The target is a MarR family protein from Actinomycetes.

Target sequence: MESSRVDEELTDRFIGAITDWVQQLIRMNTLVATDLGLIPTDLHCLHVLQQDGPMTTGKLGEHVGLSAGAASRMIDRLESAGFVTRARDVADRRKVTVATTPAGLERAGTAYGGLTERTRRDLASFTSDELQVIIRFVELSLRSVESEASALATRGTPA

Starting minibinder: SRELYERLARRVYRNALRLAREELEAYKRLYGSDDPEELEELFQHFLSRFYQQGMVVVNVFAGPQ

Structure prediction before any mutation:
């Protein structure tokens, strides 16, 4: 028997709810920035440095979509606030790279702590069976995304 | 559906506008910039970023078709 009406209303509700959830997470990131005395672009910069490692101000500006002047001002403020440091490259002393500080990363991470705690409490309100269903959806979606991504990558590289 | 996609996209855009305006005002306060050309470019950048972030879910689950 085909359940073609996989409760279209419930599916629409799920998609709407997940969309709203993502919107609130994006807003939360803005509030974290404000709490730290920063803007979302500053947090983006910290994430790029944490993920990709130290880099020049110019390259960092390219990552976060800022002009060279705006990027330089951003780095000055982040350094003054203790989130990053500048260092000369050992191999090329004319090359200055920017890196996060351990203390700055700790401050940023702590600002998310309230949501982390609330999320764990929320998950604890589910039964084991309910959590397993949620996990199954997430894992199925991850596999679908990976499969589609692989298919897209393969189209440009004939075997 | 197209109706769902369009409804959610409008919500995402509205929120992106609000967040981009908030970030622009914070930028002006924190960086002290009042250069109109720089501020317009930054606003469009902030708006595009918030919109793209919000549309990821809509594109994946609602799809444009």
């Amino acid at each position: 028997m085909e359940s073609s009406r996989v409760d279209e209303e419930l599916t629409d509700r799920f998609i709407g709810a997940i969309t709203d959830w993502v919107q609130q997470l994006i807003r939360m990131n803005t509030l974290v920035a404000t709490d730290l005395g920063l803007i979302p672009t500053d947090l983006h910069c910290l994430h790029v440095l944490q993920q990709d490692g130290p880099m020049t101000t110019g390259k960092l500006g390219e990552h976060v979509g800022l002009s060279a002047g705006a990027a330089s001002r951003m780095i000055d403020r982040l350094e003054s606030a203790g989130f990053v440091t500048r260092a000369r490259d050992v191999a090329d002393r004319r090359k200055v790279t920017v890196a996060t500080t351990p203390a700055g990363l700790e401050r940023a991470g702590t600002a998310y702590g309230g949501l982390t705690e609330r999320t764990r409490r929320d998950l604890a309100s589910f039964t084991s069976d309910e959590l397993q269903v949620i996990i199954r959806f997430v894992e199925l979606s991850l596999r679908s995304v990976e499969s589609e991504a692989s298919a897209l990558a393969t189209r440009g590289t004939p075997a | 559906s197209r109706e769902l996609y369009e409804r959610l996209a409008r919500r995402v855009y509205r929120n992106a506008l609000r967040l981009a305006r908030e970030e622009l005002e914070a930028y002006k306060r924190l960086y002290g910039s009042d250069d109109p050309e720089e501020l317009e470019e930054l606003f469009q950048h902030f708006l595009s970023r918030f919109y793209q972030q919000g549309m990821v879910v809509v594109n994946v689950f609602a799809g444009p078709q």

All structures and outcomes here are computed predictions, not laboratory measurements.

## Mutant 1: R11K

Arg11, in the binder's first helix, rests against target Asp20 and forms a salt bridge with it. Is R11K predicted to bind worse?

Result: No, better. Lys11 keeps the salt bridge without the packing, so the contacts do not explain the gain. This mutant becomes the working design.

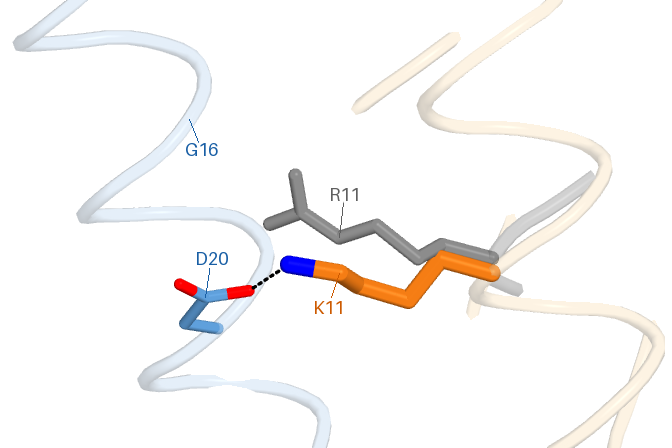
R11K near target Gly16 and Asp20, with the old side chain gray, the new one orange and target residues blue. The close-ups each come from a single predicted structure, whose polar contacts are dashed; the text follows the consensus of the predictions, so the two can differ.

## Mutant 2: E23I and R49K

Binder Glu23 lies against target Ile39 and Pro40. Both it and second-helix Arg49 hydrogen-bond to target Thr41. Would E23I with R49K be a step backward?

Result: Yes, predicted binding worsens sharply, with no reliable placement on the target. Isoleucine cannot make glutamate's side-chain hydrogen bonds, and lysine may fall short of Thr41. Neither change is kept.

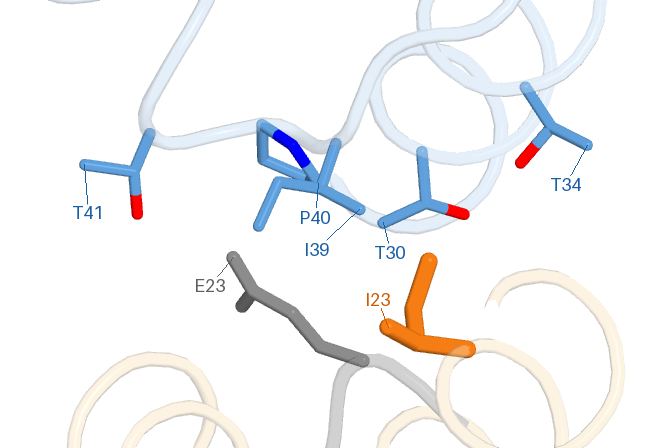
E23I near target Ile39, Pro40 and Thr41.

## Mutant 3: K11Y

Binder Lys11 pairs with the negative charge of target Asp20. Does K11Y lose affinity?

Result: No, predicted affinity is roughly preserved. Tyr11 hydrogen-bonds to Asp20 and lies against both it and target Gln23, perhaps offsetting the lost salt bridge. The working design retains Lys11.

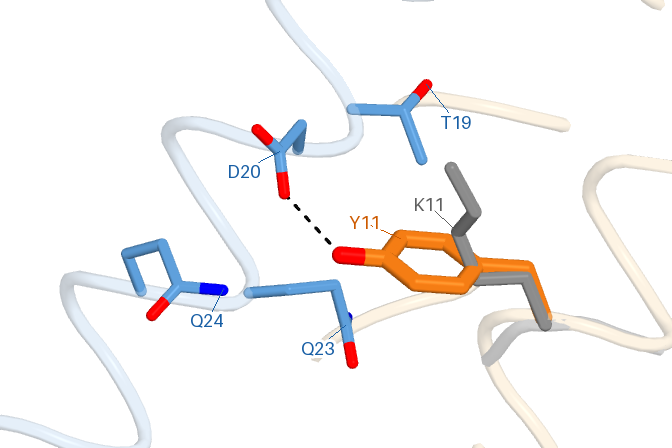
K11Y beside target Asp20 and Gln23.

## Mutant 4: L30F and V58T

First-helix Leu30 contacts target Leu38 and Arg77, while second-helix Val58 grazes target Thr19. What is the verdict on L30F with V58T?

Result: Unfavourable, with much weaker predicted binding. Phe30 additionally reaches target Gly37 and Ile39, and Thr58 hydrogen-bonds to Thr19. The added contacts leave the loss unexplained, though crowding or the cost of burying a hydroxyl may contribute. Both changes are dropped.

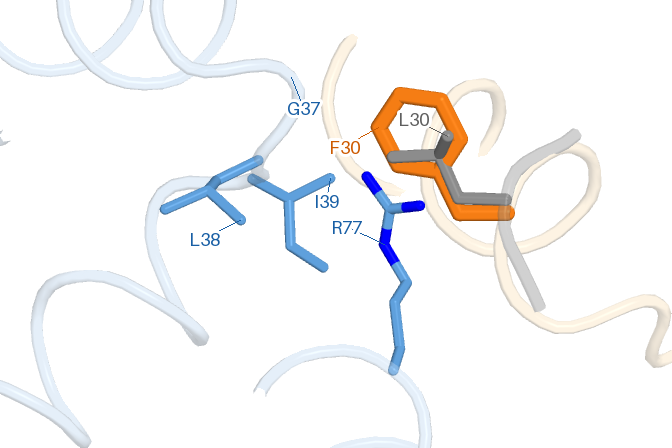
L30F among target Gly37, Leu38, Ile39 and Arg77.

## Mutant 5: K11Y and H45V

Binder Lys11 forms its salt bridge with target Asp20. Second-helix His45 hydrogen-bonds to the target's Val64 backbone and touches its Gly65. Is K11Y with H45V favourable or unfavourable?

Result: Favourable in the prediction, and both changes enter the working design. Tyr11 again engages target Asp20 and Gln23, while Val45 touches Gly65 without the hydrogen bond. Since K11Y alone is neutral, the gain probably depends on Val45, whose compact side chain may fit this target loop better.

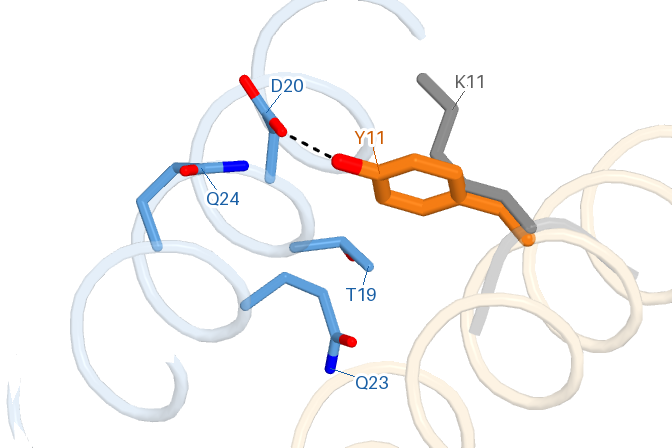
K11Y with target Thr19, Asp20, Gln23 and Gln24.

## Mutant 6: E23D and F61R

Binder Glu23 hydrogen-bonds to the side chain and backbone of target Thr41. Phe61, late in the second helix, sits against target Ile15 and Phe137. Is E23D with F61R expected to bind worse?

Result: Yes, far worse, and no dependable complex emerges. Aspartate may be too short for those bonds, and arginine brings charge to a hydrophobic patch. The working design stands.

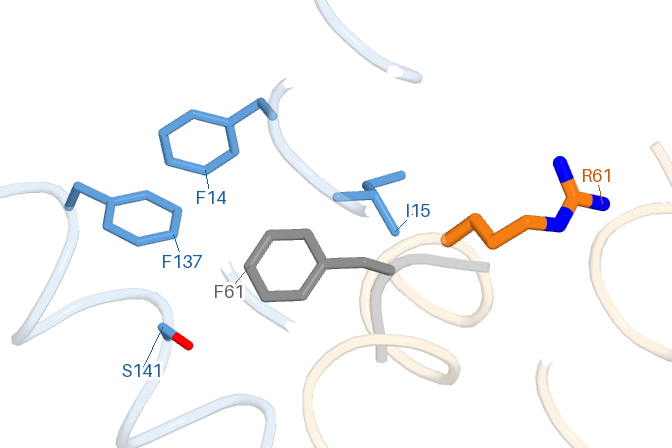
F61R near target Phe14, Ile15 and Phe137.

## Mutant 7: L30N and F50Q

Binder Leu30 meets target Leu38 and Arg77, and second-helix Phe50 covers target Ile26 and Pro40. Would L30N with F50Q be a step backward?

Result: Yes, a large one for predicted binding, and the binder's position becomes uncertain. Both changes put polar amides at largely nonpolar contacts, so either could be responsible. Neither is carried forward.

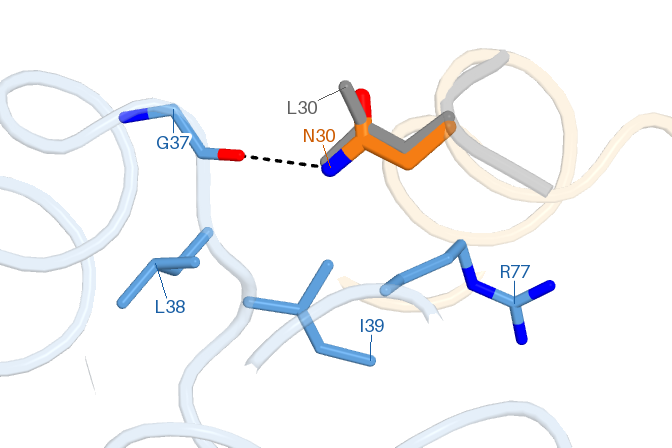
L30N near target Leu38 and Arg77.

## Mutant 8: Y11W

Binder Tyr11 lies against target Asp20 and Gln23, hydrogen-bonding to the aspartate. Does Y11W lose affinity?

Result: Yes, predicted affinity falls. Trp11 spreads onto target Thr19 as well but loses the hydrogen bond. Arginine, lysine and tyrosine all make a polar link to Asp20, which seems to matter more than extra surface. Tyr11 stays.

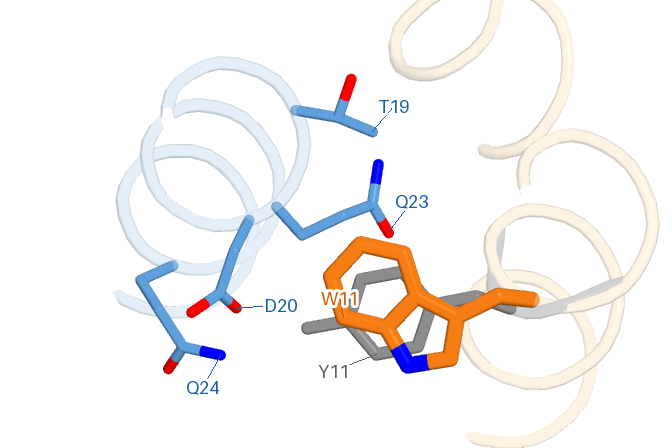
Y11W beside target Thr19, Asp20 and Gln23.

## Mutant 9: E23Y and F50I

Binder Glu23 and Phe50 both touch target Pro40, with the glutamate also bonding to target Thr41 and the ring reaching target Ile26. What is the verdict on E23Y with F50I?

Result: Strongly unfavourable in the prediction, with no trustworthy bound arrangement. Tyrosine may be too bulky to replace the carboxylate, and isoleucine may cover less than the ring does. Both are discarded.

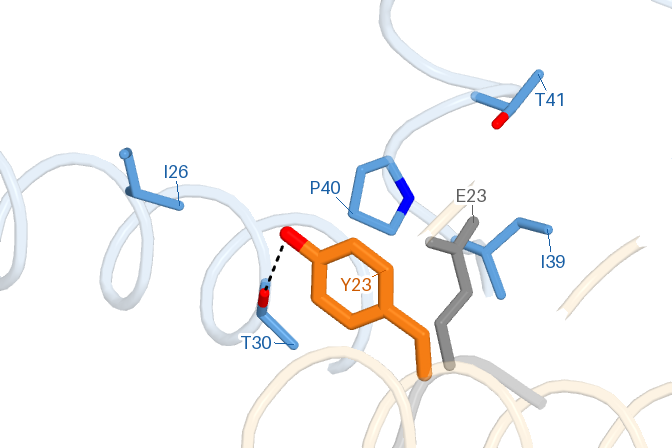
E23Y near target Ile39, Pro40 and Thr41.

## Mutant 10: L8H and L19Q

Along the binder's first helix, Leu8 contacts target Gly16 and Thr19, and Leu19 leans on target Arg27. Is L8H with L19Q favourable or unfavourable?

Result: Unfavourable for modelled binding. His8 only skims target Ile15, Gly16 and Thr19, and Gln19 makes similarly faint contacts around Arg27. The polar replacements appear to fit less snugly, and both leucines remain.

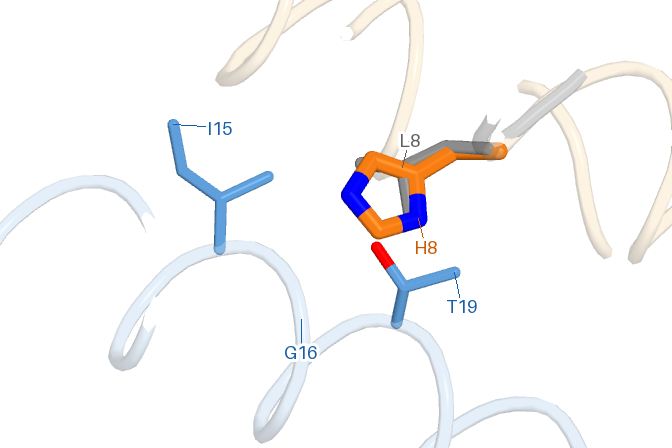
L8H beside target Ile15, Gly16 and Thr19.

## Mutant 11: Y31Q and V57P

First-helix Tyr31 hydrogen-bonds to target Asp42 and contacts target Ile39, Arg73, Met74 and Arg77. Second-helix Val57 touches target Ile18 and Val22. Is Y31Q with V57P predicted to bind worse?

Result: No, better, and this becomes the working design. Gln31 rests on Arg73 and hydrogen-bonds to Arg77. Pro57 adds target Thr19, which binder Val58 now contacts too, and binder Phe61 reaches Ile18. Proline often disrupts helices, but here it may settle the helix end against the target. Neither change can be credited separately.

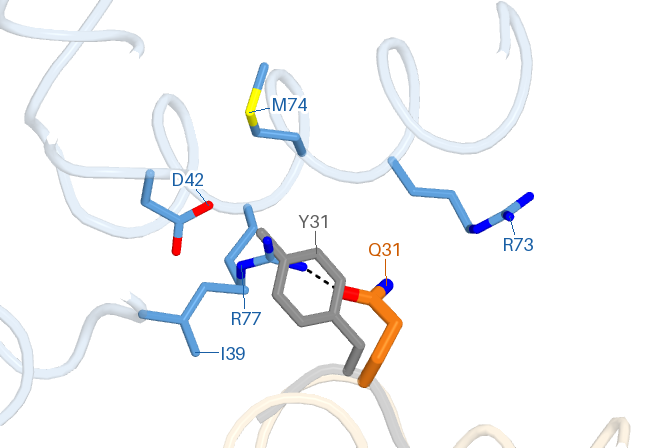
Y31Q among target Asp42, Arg73, Met74 and Arg77.

## Mutant 12: R49Q and P57V

Binder Arg49 hydrogen-bonds to target Thr41, while binder Pro57 sits on target Ile18, Thr19 and Val22. Would R49Q with P57V be a step backward?

Result: Yes, predicted binding worsens. Gln49 loses the bond and merely brushes target His44 and Val64. Val57 keeps proline's partners, but binder Phe61 loses Ile18. Either loss could matter, and the working design is unchanged.

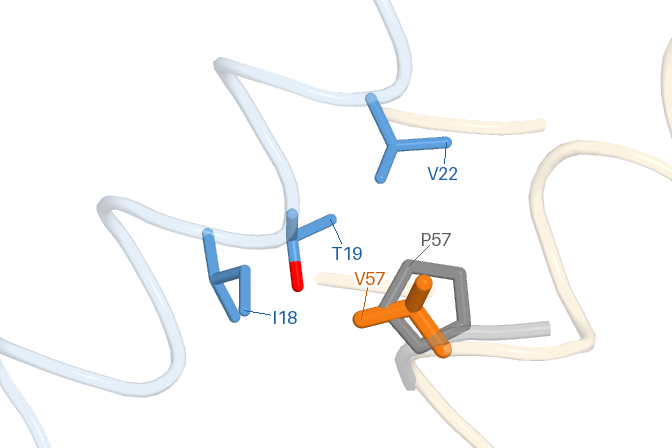
P57V against target Ile18, Thr19 and Val22.

## Mutant 13: L19N and Y27Q

Binder Leu19 now only grazes target Ile26 and Thr30, and Tyr27, on the same helix, lies against target Ile39. Does L19N with Y27Q lose affinity?

Result: Yes, predicted affinity drops steeply, and the binder cannot be placed reliably. These side chains may shield the interface or support the helix more than their modest contacts suggest. Both changes are set aside.

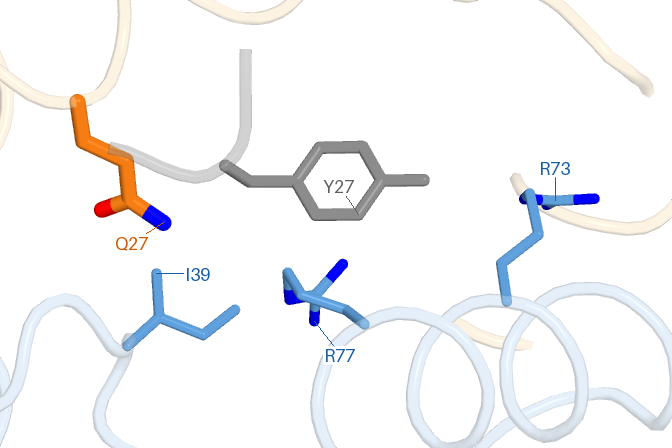
Y27Q, overlaid on the earlier design's pose, near target Ile39, Arg73 and Arg77.

## Mutant 14: V12Y and V58N

First-helix Val12 lightly touches target Thr19 and Gln23, and binder Val58 rests on that same threonine. What is the verdict on V12Y with V58N?

Result: Unfavourable, with far weaker predicted binding. Tyr12 presses on both target residues and hydrogen-bonds to the Thr19 backbone, while Asn58 makes little contact. The binder shifts and its Tyr11 loses Gln23, suggesting that the new ring may act as a wedge. Both valines stay.

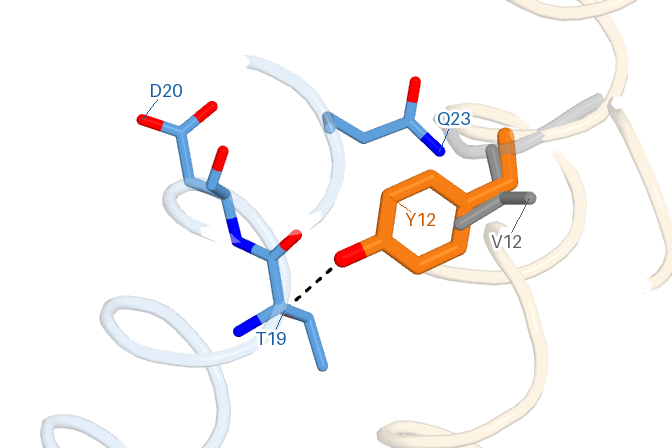
V12Y beside target Thr19, Asp20 and Gln23.

## Mutant 15: V12W

Binder Val12, just within reach of target Thr19 and Gln23, now changes alone. Is V12W favourable or unfavourable?

Result: Highly unfavourable in the prediction. Trp12 contacts target Gln23 and Ile26, but binder Asn15 loses its hydrogen bond to Gln23 and binder Val58 leaves Thr19. A large ring here seems to displace useful contacts, and Val12 is retained.

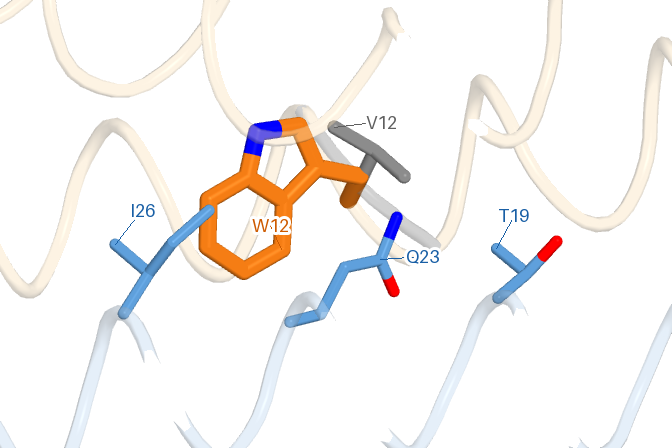
V12W near target Thr19, Gln23 and Ile26.

## Mutant 16: Q31Y and F50Y

Binder Gln31 touches target Arg73 and hydrogen-bonds to target Arg77, while binder Phe50 spans target Ile26 and Pro40. Is Q31Y with F50Y expected to bind worse?

Result: Yes, much worse. Tyr31 trades the Arg77 bond for its former one to target Asp42, and Tyr50 loses Pro40. A hydroxyl may suit that nonpolar spot poorly, though the reversal at position 31 could also contribute. Neither change is adopted.

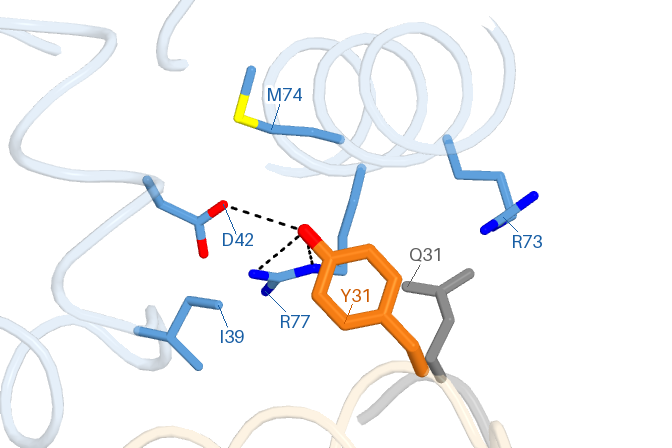
Q31Y among target Asp42, Arg73, Met74 and Arg77.

## Mutant 17: E22Q

First-helix Glu22 forms a salt bridge with target Arg27 in the starting design but now has no stable target partner. Would E22Q be a step backward?

Result: No, predicted binding more or less stands still. Gln22 brushes target Thr30, binder Tyr27 gains a hydrogen bond to target Arg73, and binder Gln31 loses its bond to target Arg77. The charge appears dispensable, but the working design keeps Glu22.

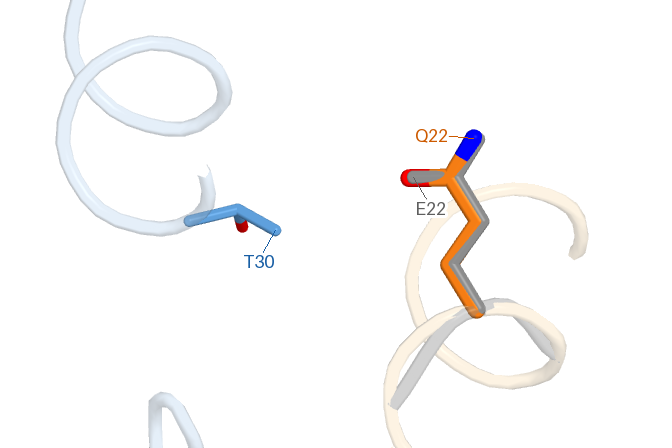
E22Q beside target Thr30.

## Which design comes out best?

Mutant 11 does, with far better predicted binding than the starting design. Its net changes are R11Y, Y31Q, H45V and V57P.

Final sequence: SRELYERLARYVYRNALRLAREELEAYKRLQGSDDPEELEELFQVFLSRFYQQGMVPVNVFAGPQ

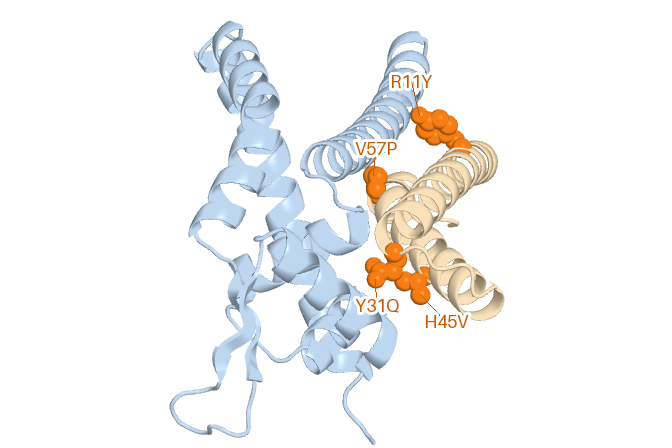
The final complex, with the target pale blue, the binder pale orange and side chains that differ from the start as orange spheres.

## What does this target want from a binder?

The predictions favour hydrophobic anchors on both binder helices: Phe50 on target Ile26 and Pro40, Phe61 among target Phe14, Ile15, Ile18 and Phe137, Tyr27 on target Ile39, and Leu30 on target Leu38 and Arg77. Binder Glu23 and Arg49 supply hydrogen bonds to target Thr41. The evidence for all of these comes from paired changes, so their individual importance is inferred.

The predictions also favour a polar partner for target Asp20 at binder position 11, compact valines at 12 and 45, and Gln31 together with Pro57. They argue against large rings at position 12, polar replacements for the hydrophobic anchors, and disturbing the bonds to Thr41. Extra contacts alone are a poor guide, especially when they displace existing ones.